# Mutating a nanobody against toxin CcdB

The target is toxin CcdB from Sphingomonadaceae: MARFDVIKTKSDALVVDCQSEFLEYLQTRFVIPLLPPDLEPKIAERLNPVFLIEGQNYVLYPQFSASIAVRELGPPVASLANQHSRIIDALDMLVSGF

The starting nanobody, numbered sequentially along its chain: QVQLVEYGGGSVQAGGYLRLSCVASGSTFSINIMGWYRQAPGKERELVASISRDGGTNYADSVKGRFTISRDNAKNTVYLQMNSLKPEDTAVYYCAAFSTGFGFGFYWGQGTQVTVSS

Structure prediction before any mutation:
């Protein structure tokens, strides 16, 4: 399991694992959900960026982030590691407004 | 942790109407978004309408002006009023919900058939 892996939870949510590798010992992971387009209005393009995952568009929603038990996470289905700056920028906007 | 059950599917002639309902049970306090998807034979499932906790709604272009989504939080129920039905609306309709916090996840109903004959 690597940082910025895209994972489907046991409850069928698609999430990005944002937890630092140095904290892999914790029994939870900090995740941000990826939702299908148009299901929830975007607040801002920077806060809610769009990613292509296995040929389909998904929208990142940091405002719905959660701490999920490791046992609820399945195997990774994709990685957004090469786009980590967009994910961190969205989380920074939520946390600091910038 | 959330169960969704759809009601109100059936057969109707073109120009008719149906009202679907979806009752949520379980960890319902955390449900942030509810909506309806549909899947016709040989087609991909598509979003029909959604409603957020704050009452914001969204509709597929193909149903705008004909369908109305609404939500009764006291009954944990979402409704889809379908007017001016067309044969192209024939599909299995699925209730969906996204829950945050306790009960985090994306939940689906079993689906209800809607058939519109010409």
């Amino acid at each position: 399991m690597a940082r910025f892996d895209v994972i489907k939870t046991k409850s069928d949510a698609l999430v990005v694992d944002c937890q630092s590798e140095f904290l892999e010992y914790l029994q939870t992971r900090f995740v941000i959900p990826l939702l299908p387009p148009d299901l929830e209005p975007k607040i801002a393009e920077r806060l809610n960026p769009v990613f292509l995952i296995e040929g389909q568009n998904y929208v990142l929603y940091p405002q719905f982030s959660a701490s999920i038990a490791v046992r609820e996470l399945g195997p990774p289905v994709a990685s957004l590691a090469n786009q980590h700056s967009r994910i961190i920028d969205a989380l920074d906007m939520l946390v600091s407004g910038f | 942790q959330v169960q969704l059950v759809e009601y109100g599917g059936g057969s109707v002639q073109a120009g008719g109407y149906l009202r679907l309902s979806c009752v949520a049970s379980g960890s319902t306090f955390s449900i942030n978004i509810m909506g309806w998807y549909r899947q016709a034979p040989g087609k991909e499932r598509e979003l029909v309408a959604s409603i957020s906790r704050d009452g914001g709604t969204n509709y597929a272009d193909s149903v705008k002006g004909r369908f109305t989504i609404s939500r009764d939080n006291a009954k944990n129920t979402v409704y889809l009023q379908m007017n001016s039905l067309k044969p192209e609306d024939t599909a299995v309709y699925y209730c969906a919900a996204f829950s945050t916090g306790f009960g985090f996840g994306f939940y689906w109903g079993q689906g209800t058939q809607v058939t519109v004959s010409s």

All structures and binding outcomes described here are computed predictions, not measurements.

## Trial 1: N32G/F104L

N32G/F104L ranks worse than the starting design, which remains the reference. In the binder's CDR1, Gly32 gives up the asparagine's contact with target Phe64. In CDR3, Phe104 covers target Ala13, Val15, Pro33, Ala66 and Ile68, whereas leucine reaches only Pro33 and Ala66 and loses a backbone hydrogen bond to target Ser11. Either smaller side chain could be responsible.

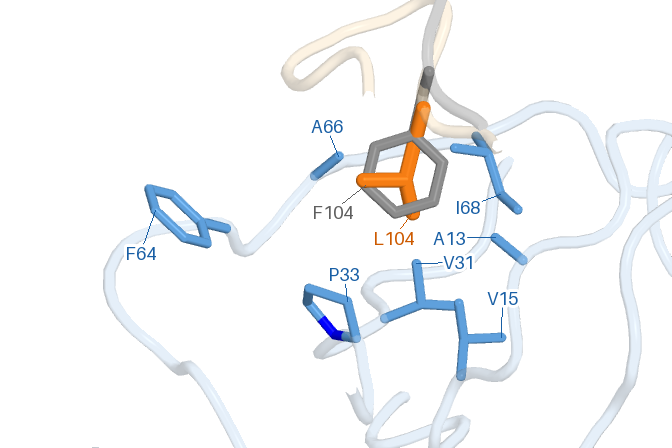
F104L near target Val15, Pro33 and Ala66, with the old side chain gray, the new one orange and target residues blue. The close-ups each come from a single predicted structure, whose polar contacts are dashed; only those that persist from model to model count as bonds in the text.

## Trial 2: F102P/F106Y

F102P/F106Y is expected to hurt greatly. In the reference, binder Phe102 has no steady contact, while Phe106 pairs its backbone with that of target Ser11 and rests against target Ala13, Leu35 and Leu39. The mutant cannot be placed reliably on CcdB, so its contacts offer no explanation.

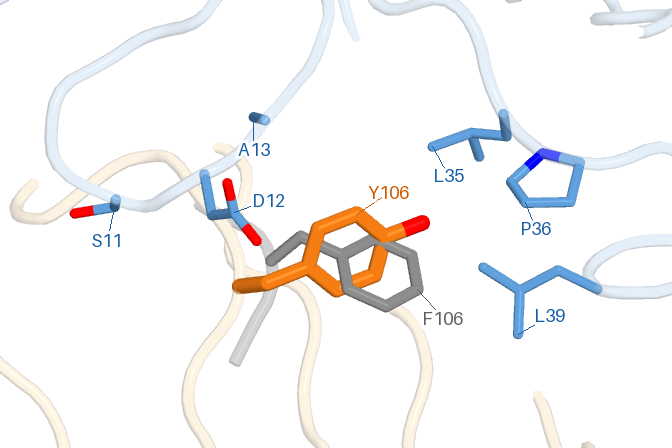
F106Y beside target Ser11, Ala13, Leu35 and Leu39.

## Trial 3: S30G/F106Y

S30G/F106Y is far inferior by the score. Binder position 30 makes no lasting contact before or after. Tyr106 keeps the backbone bond to target Ser11 and the packing against Ala13 and Leu39, but loses Leu35. That seems a small change for so large a drop, and added CDR1 flexibility from glycine may contribute.

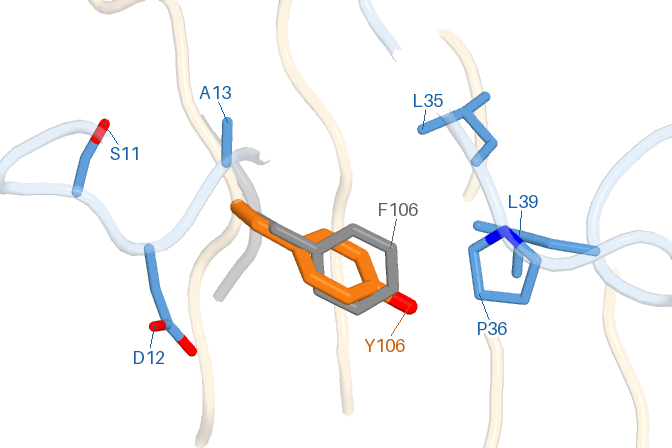
F106Y with target Ala13, Leu35 and Leu39.

## Trial 4: G105D/F106R

With G105D/F106R, the design ranks far worse. Binder Gly105 only grazes target Ser11 and Ala13, while Phe106 lies against the target's leucines. The mutant has no dependable pose, but placing charges beside this largely nonpolar surface is plausibly costly.

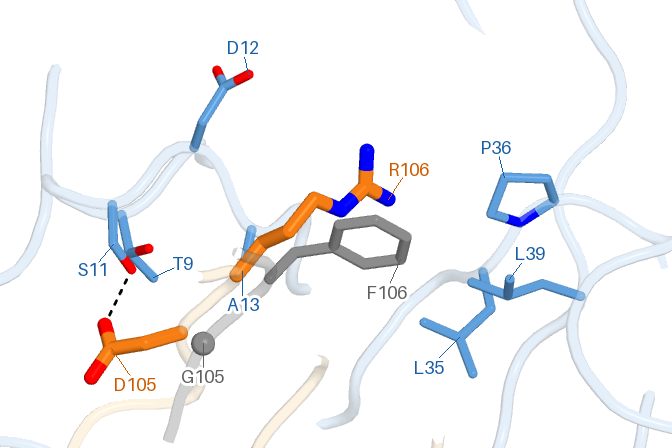
G105D and F106R near target Ser11, Asp12, Leu35 and Leu39.

## Trial 5: F29S/S52N

F29S/S52N ranks better and becomes the reference. In the binder's CDR2, Ser52 hardly reaches target Glu40, whereas the longer asparagine hydrogen-bonds to it, an amide being a natural donor for a carboxylate. Binder position 29 has no steady contact either way. The new bond is a plausible explanation, though neither mutation is tested alone.

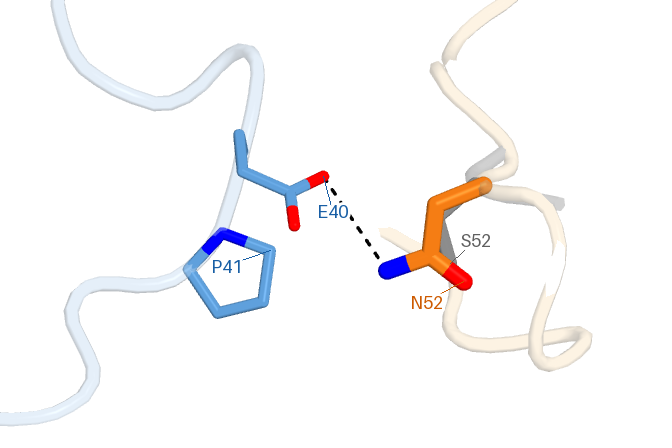
S52N beside target Glu40 and Pro41.

## Trial 6: N32I/N52V

By the score, N32I/N52V is far inferior. Binder Ile32 still touches target Phe64, but Val52 can only lean against target Glu40, leaving a nonpolar group where there was a hydrogen bond. Binder Ser50 and Thr100 lose their packing on target Leu39 and Phe64, respectively, and the Phe104 backbone trades target Ser11 for Thr9 and Glu72. The cost may be spread across these changes.

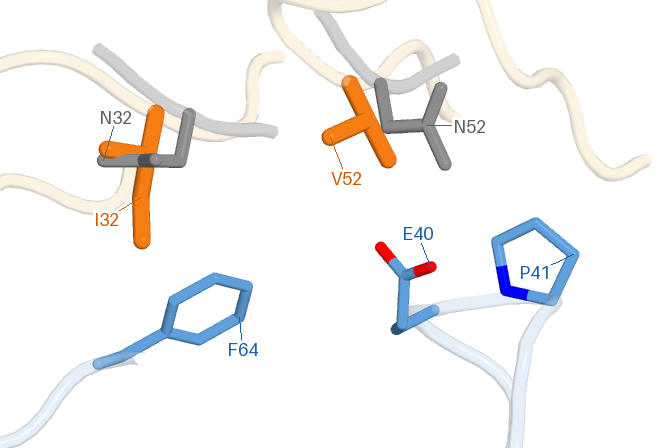
N52V and N32I with target Glu40, Pro41 and Phe64.

## Trial 7: N52Y/F104I

N52Y/F104I ranks far worse than the reference. Binder Tyr52 preserves a hydrogen bond to target Glu40, but Ile104 retains only target Pro33 from the patch the ring covered and loses the bond to Ser11. Some CDR1 packing also disappears, while new contacts form with target Pro36 and Pro41. As with leucine, an aliphatic side chain at 104 appears to cover too little.

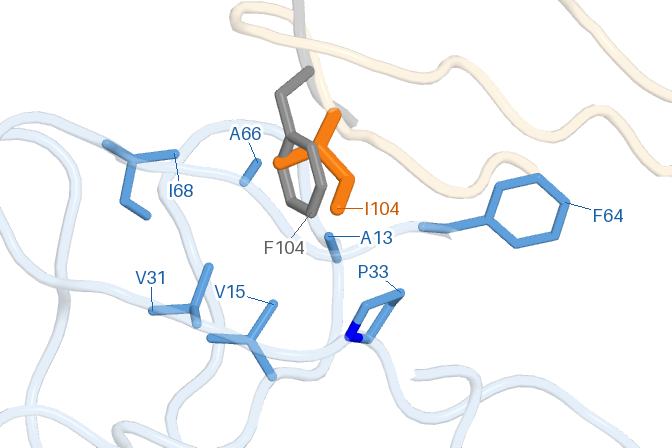
F104I near target Val15, Pro33, Ala66 and Ile68.

## Trial 8: N32Q/F104Y

N32Q/F104Y is expected to help, and both mutations join the reference. Binder Gln32 maintains the contact with target Phe64. Tyr104 keeps all of the phenylalanine's packing, and its hydroxyl adds a hydrogen bond to the backbone of target Phe64. Its own backbone switches from target Ser11 to Thr9. Gaining a polar anchor without sacrificing the ring probably matters, although Gln32 may share the credit.

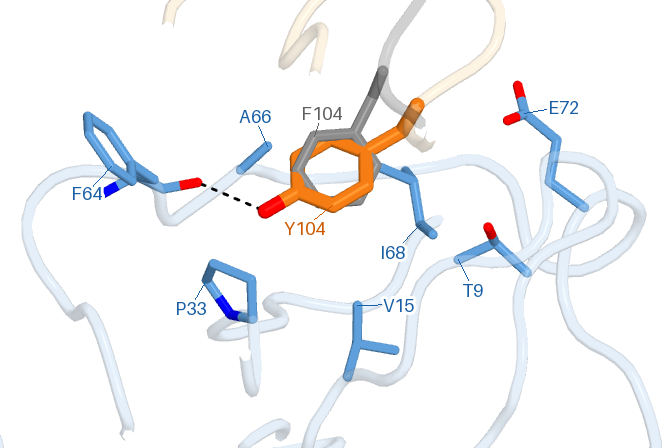
F104Y with target Thr9, Val15, Pro33 and Phe64.

## Trial 9: Y104W/F106S

Y104W/F106S comes out far inferior by the score. Binder Trp104 still bonds to the target's Phe64 backbone and gains Val31, but loses Thr9, Ala13 and Val15. Ser106 keeps only target Ala13. The whole pose shifts, pulling binder Ile33 off target Leu39 and Glu40. A new salt bridge between binder Arg45 and target Asp12 apparently cannot compensate.

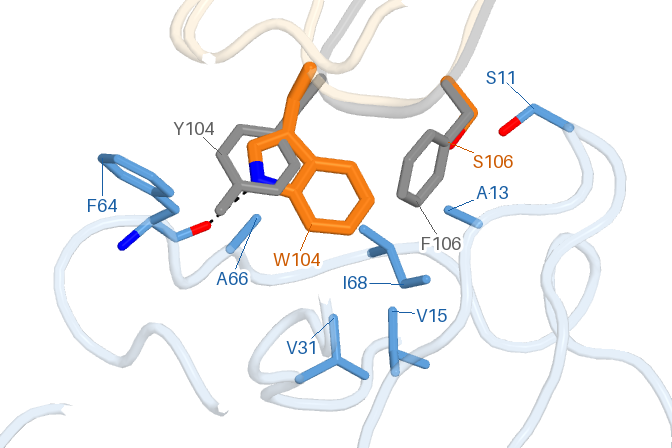
Y104W and F106S near target Ala13, Val31 and Phe64, with the old binder laid onto the new pose.

## Trial 10: Y104G/G105E

Y104G/G105E is expected to hurt badly. Glycine removes the binder ring that spans the target's patch around Val15 and Pro33, along with its hydroxyl, while glutamate adds bulk and charge next door. Either could unsettle CDR3, but no trustworthy pose emerges to show how.

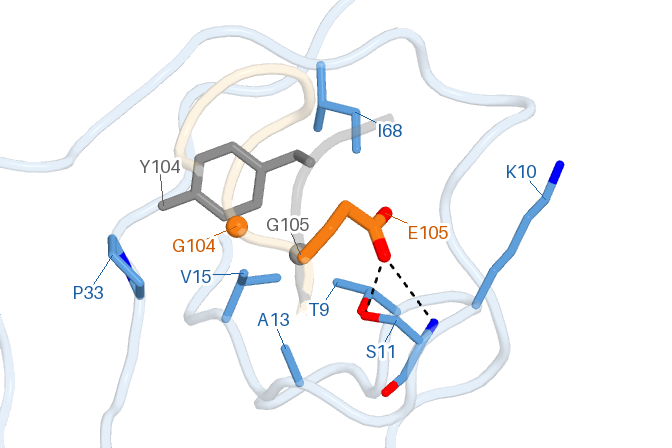
Y104G and G105E near target Thr9, Ser11, Val15 and Pro33.

## Trial 11: S50W/F98W

The S50W/F98W design ranks far worse. In the reference, binder Ser50 hydrogen-bonds to the backbone of target Leu39, and Phe98 sits against target Pro33, Leu35 and Phe64. Tryptophan may be too bulky at one or both sites, though the mutant's placement is too uncertain to tell.

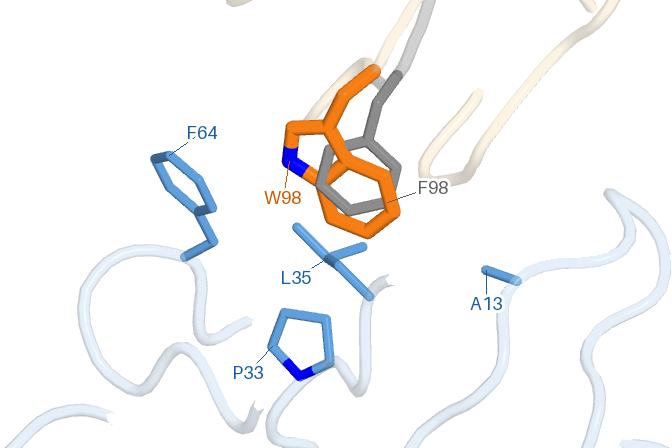
F98W beside target Pro33, Leu35 and Phe64.

## Trial 12: F102P/F106Y

F102P/F106Y is superior by the score and is carried forward. Binder Tyr106 keeps its backbone bond to target Ser11 and exchanges packing on target Leu35 for Asp12. Pro102 merely brushes target Glu72, but the backbones of binder Gly103 and Tyr104 now both hydrogen-bond to that glutamate. Binder Leu47 and Tyr107 lose some packing.

The same pair ranks far worse in trial 2, before F29S/S52N and N32Q/F104Y are present. Perhaps proline favors a loop shape that is useful only once Tyr104 is anchored, although any of those earlier mutations could make the difference.

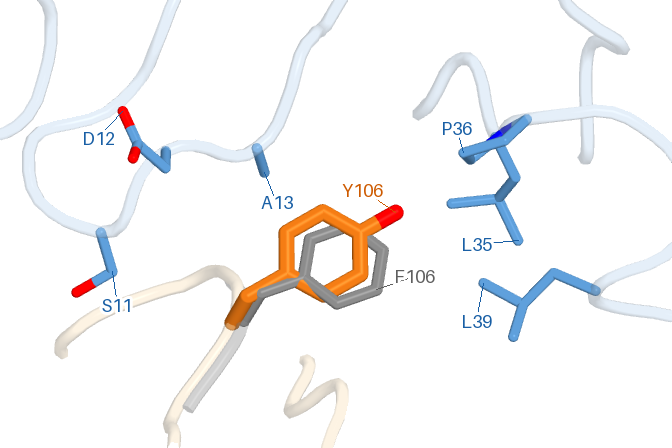
F106Y with target Ser11, Asp12, Leu35 and Leu39.

## Trial 13: F98I/Y104N

F98I/Y104N is expected to hurt severely. It removes two binder rings that share target Pro33 and together cover much of the surrounding nonpolar surface. Isoleucine is smaller and asparagine is both smaller and polar, so lost packing is a reasonable guess, with no reliable pose to support it.

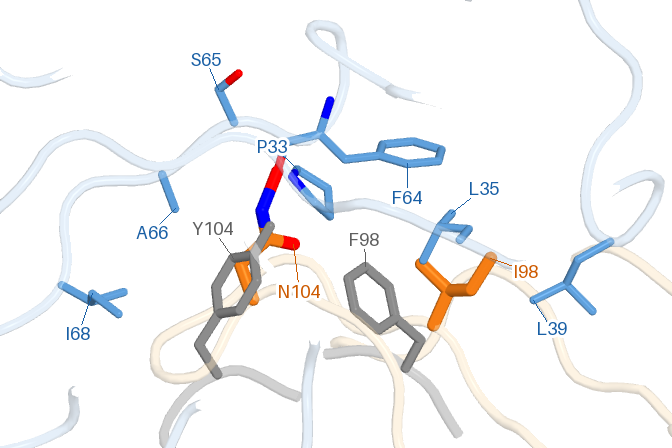
Y104N and F98I near target Pro33, Leu35, Phe64 and Ile68.

## Trial 14: Y104F/Y107K

Y104F/Y107K ranks far worse. Binder Phe104 still covers the nonpolar patch but lacks the hydroxyl that bonds to target Phe64, and its backbone returns from target Thr9 and Glu72 to Ser11. Binder Gly103 also lets go of Glu72, while Lys107 loses the tyrosine's hydrogen bond to target Ser11. Since the ring's packing survives, the lost polar contacts are the likelier cause.

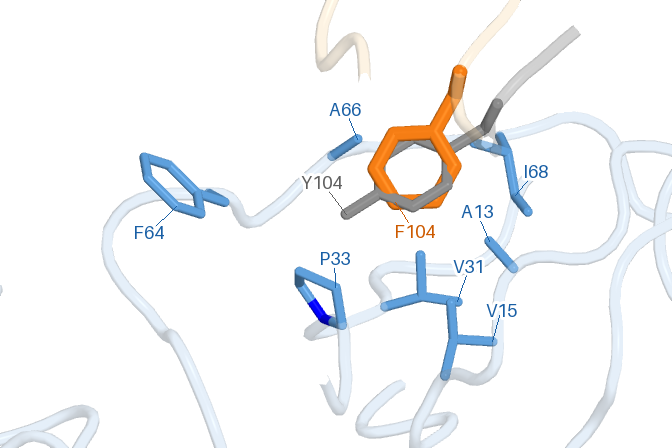
Y104F beside target Val15, Pro33, Phe64 and Ala66.

## Trial 15: Y104F/Y106L

Y104F/Y106L is far inferior to the reference by the score. Binder Phe104 again forfeits the bonds to target Phe64, Thr9 and Glu72. Leu106 only skims the surface and no longer pairs with the target's Ser11 backbone. Contacts gained elsewhere with target Asp38 and Leu39 seem insufficient to offset these CDR3 losses.

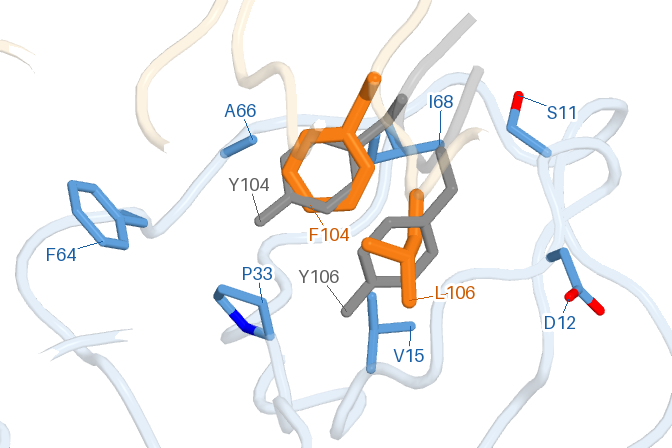
Y104F and Y106L near target Ser11, Asp12, Pro33 and Phe64.

## Trial 16: I33L/Y106F

I33L/Y106F ranks worse. Binder Leu33 touches target Leu39, Glu40 and Phe64 just as isoleucine does. Phe106 keeps the backbone bond and swaps target Asp12 back for Leu35, while binder Leu47 and Tyr107 regain packing. These contacts do not readily explain the decline.

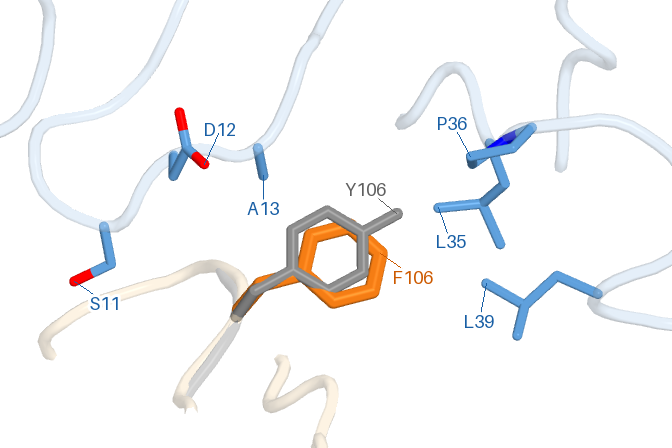
Y106F with target Ser11, Asp12, Leu35 and Leu39.

## The resulting design and what CcdB asks of a binder

The best design is the reference from trial 12. It carries F29S/N32Q/S52N/F102P/F104Y/F106Y and ranks far better than the start, with a confidently predicted interface.

Its sequence: QVQLVEYGGGSVQAGGYLRLSCVASGSTSSIQIMGWYRQAPGKERELVASINRDGGTNYADSVKGRFTISRDNAKNTVYLQMNSLKPEDTAVYYCAAFSTGPGYGYYWGQGTQVTVSS

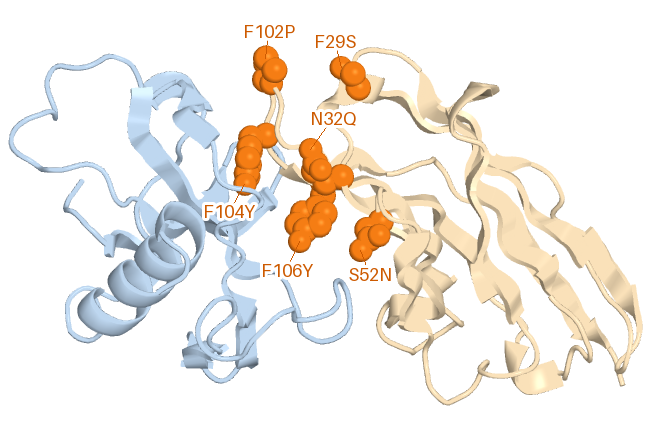
The whole final complex, with the target pale blue, the binder pale orange and side chains that differ from the start as orange spheres.

The predictions favor an aromatic CDR3 secured by hydrogen bonds. Binder Phe98 covers target Pro33, Leu35 and Phe64. Position 104 does best as tyrosine, with its ring across the nonpolar patch and its hydroxyl on the target's Phe64 backbone. Position 106 suits a ring against target Ala13 and Leu39, with its backbone paired to Ser11. Tyrosine is favored there only alongside Pro102 and the earlier retained mutations. Bonds from the binder's Gly103 and Tyr104 backbones and from Tyr107 tie the loop to target Thr9, Ser11 and Glu72.

Outside CDR3, the predictions favor compact polar side chains at binder positions 50, 52 and 58, bonding to target Leu39, Glu40 and Asp38, respectively, with binder Gln32 and Ile33 packed against target Phe64. They argue against removing the rings at 98, 104 or 106, adding charge at 105 to 107, placing valine at 52, or introducing tryptophan at 50, 98 or 104. Each of these warnings comes from paired mutations, and a pair's predicted effect can reverse as the rest of the binder changes.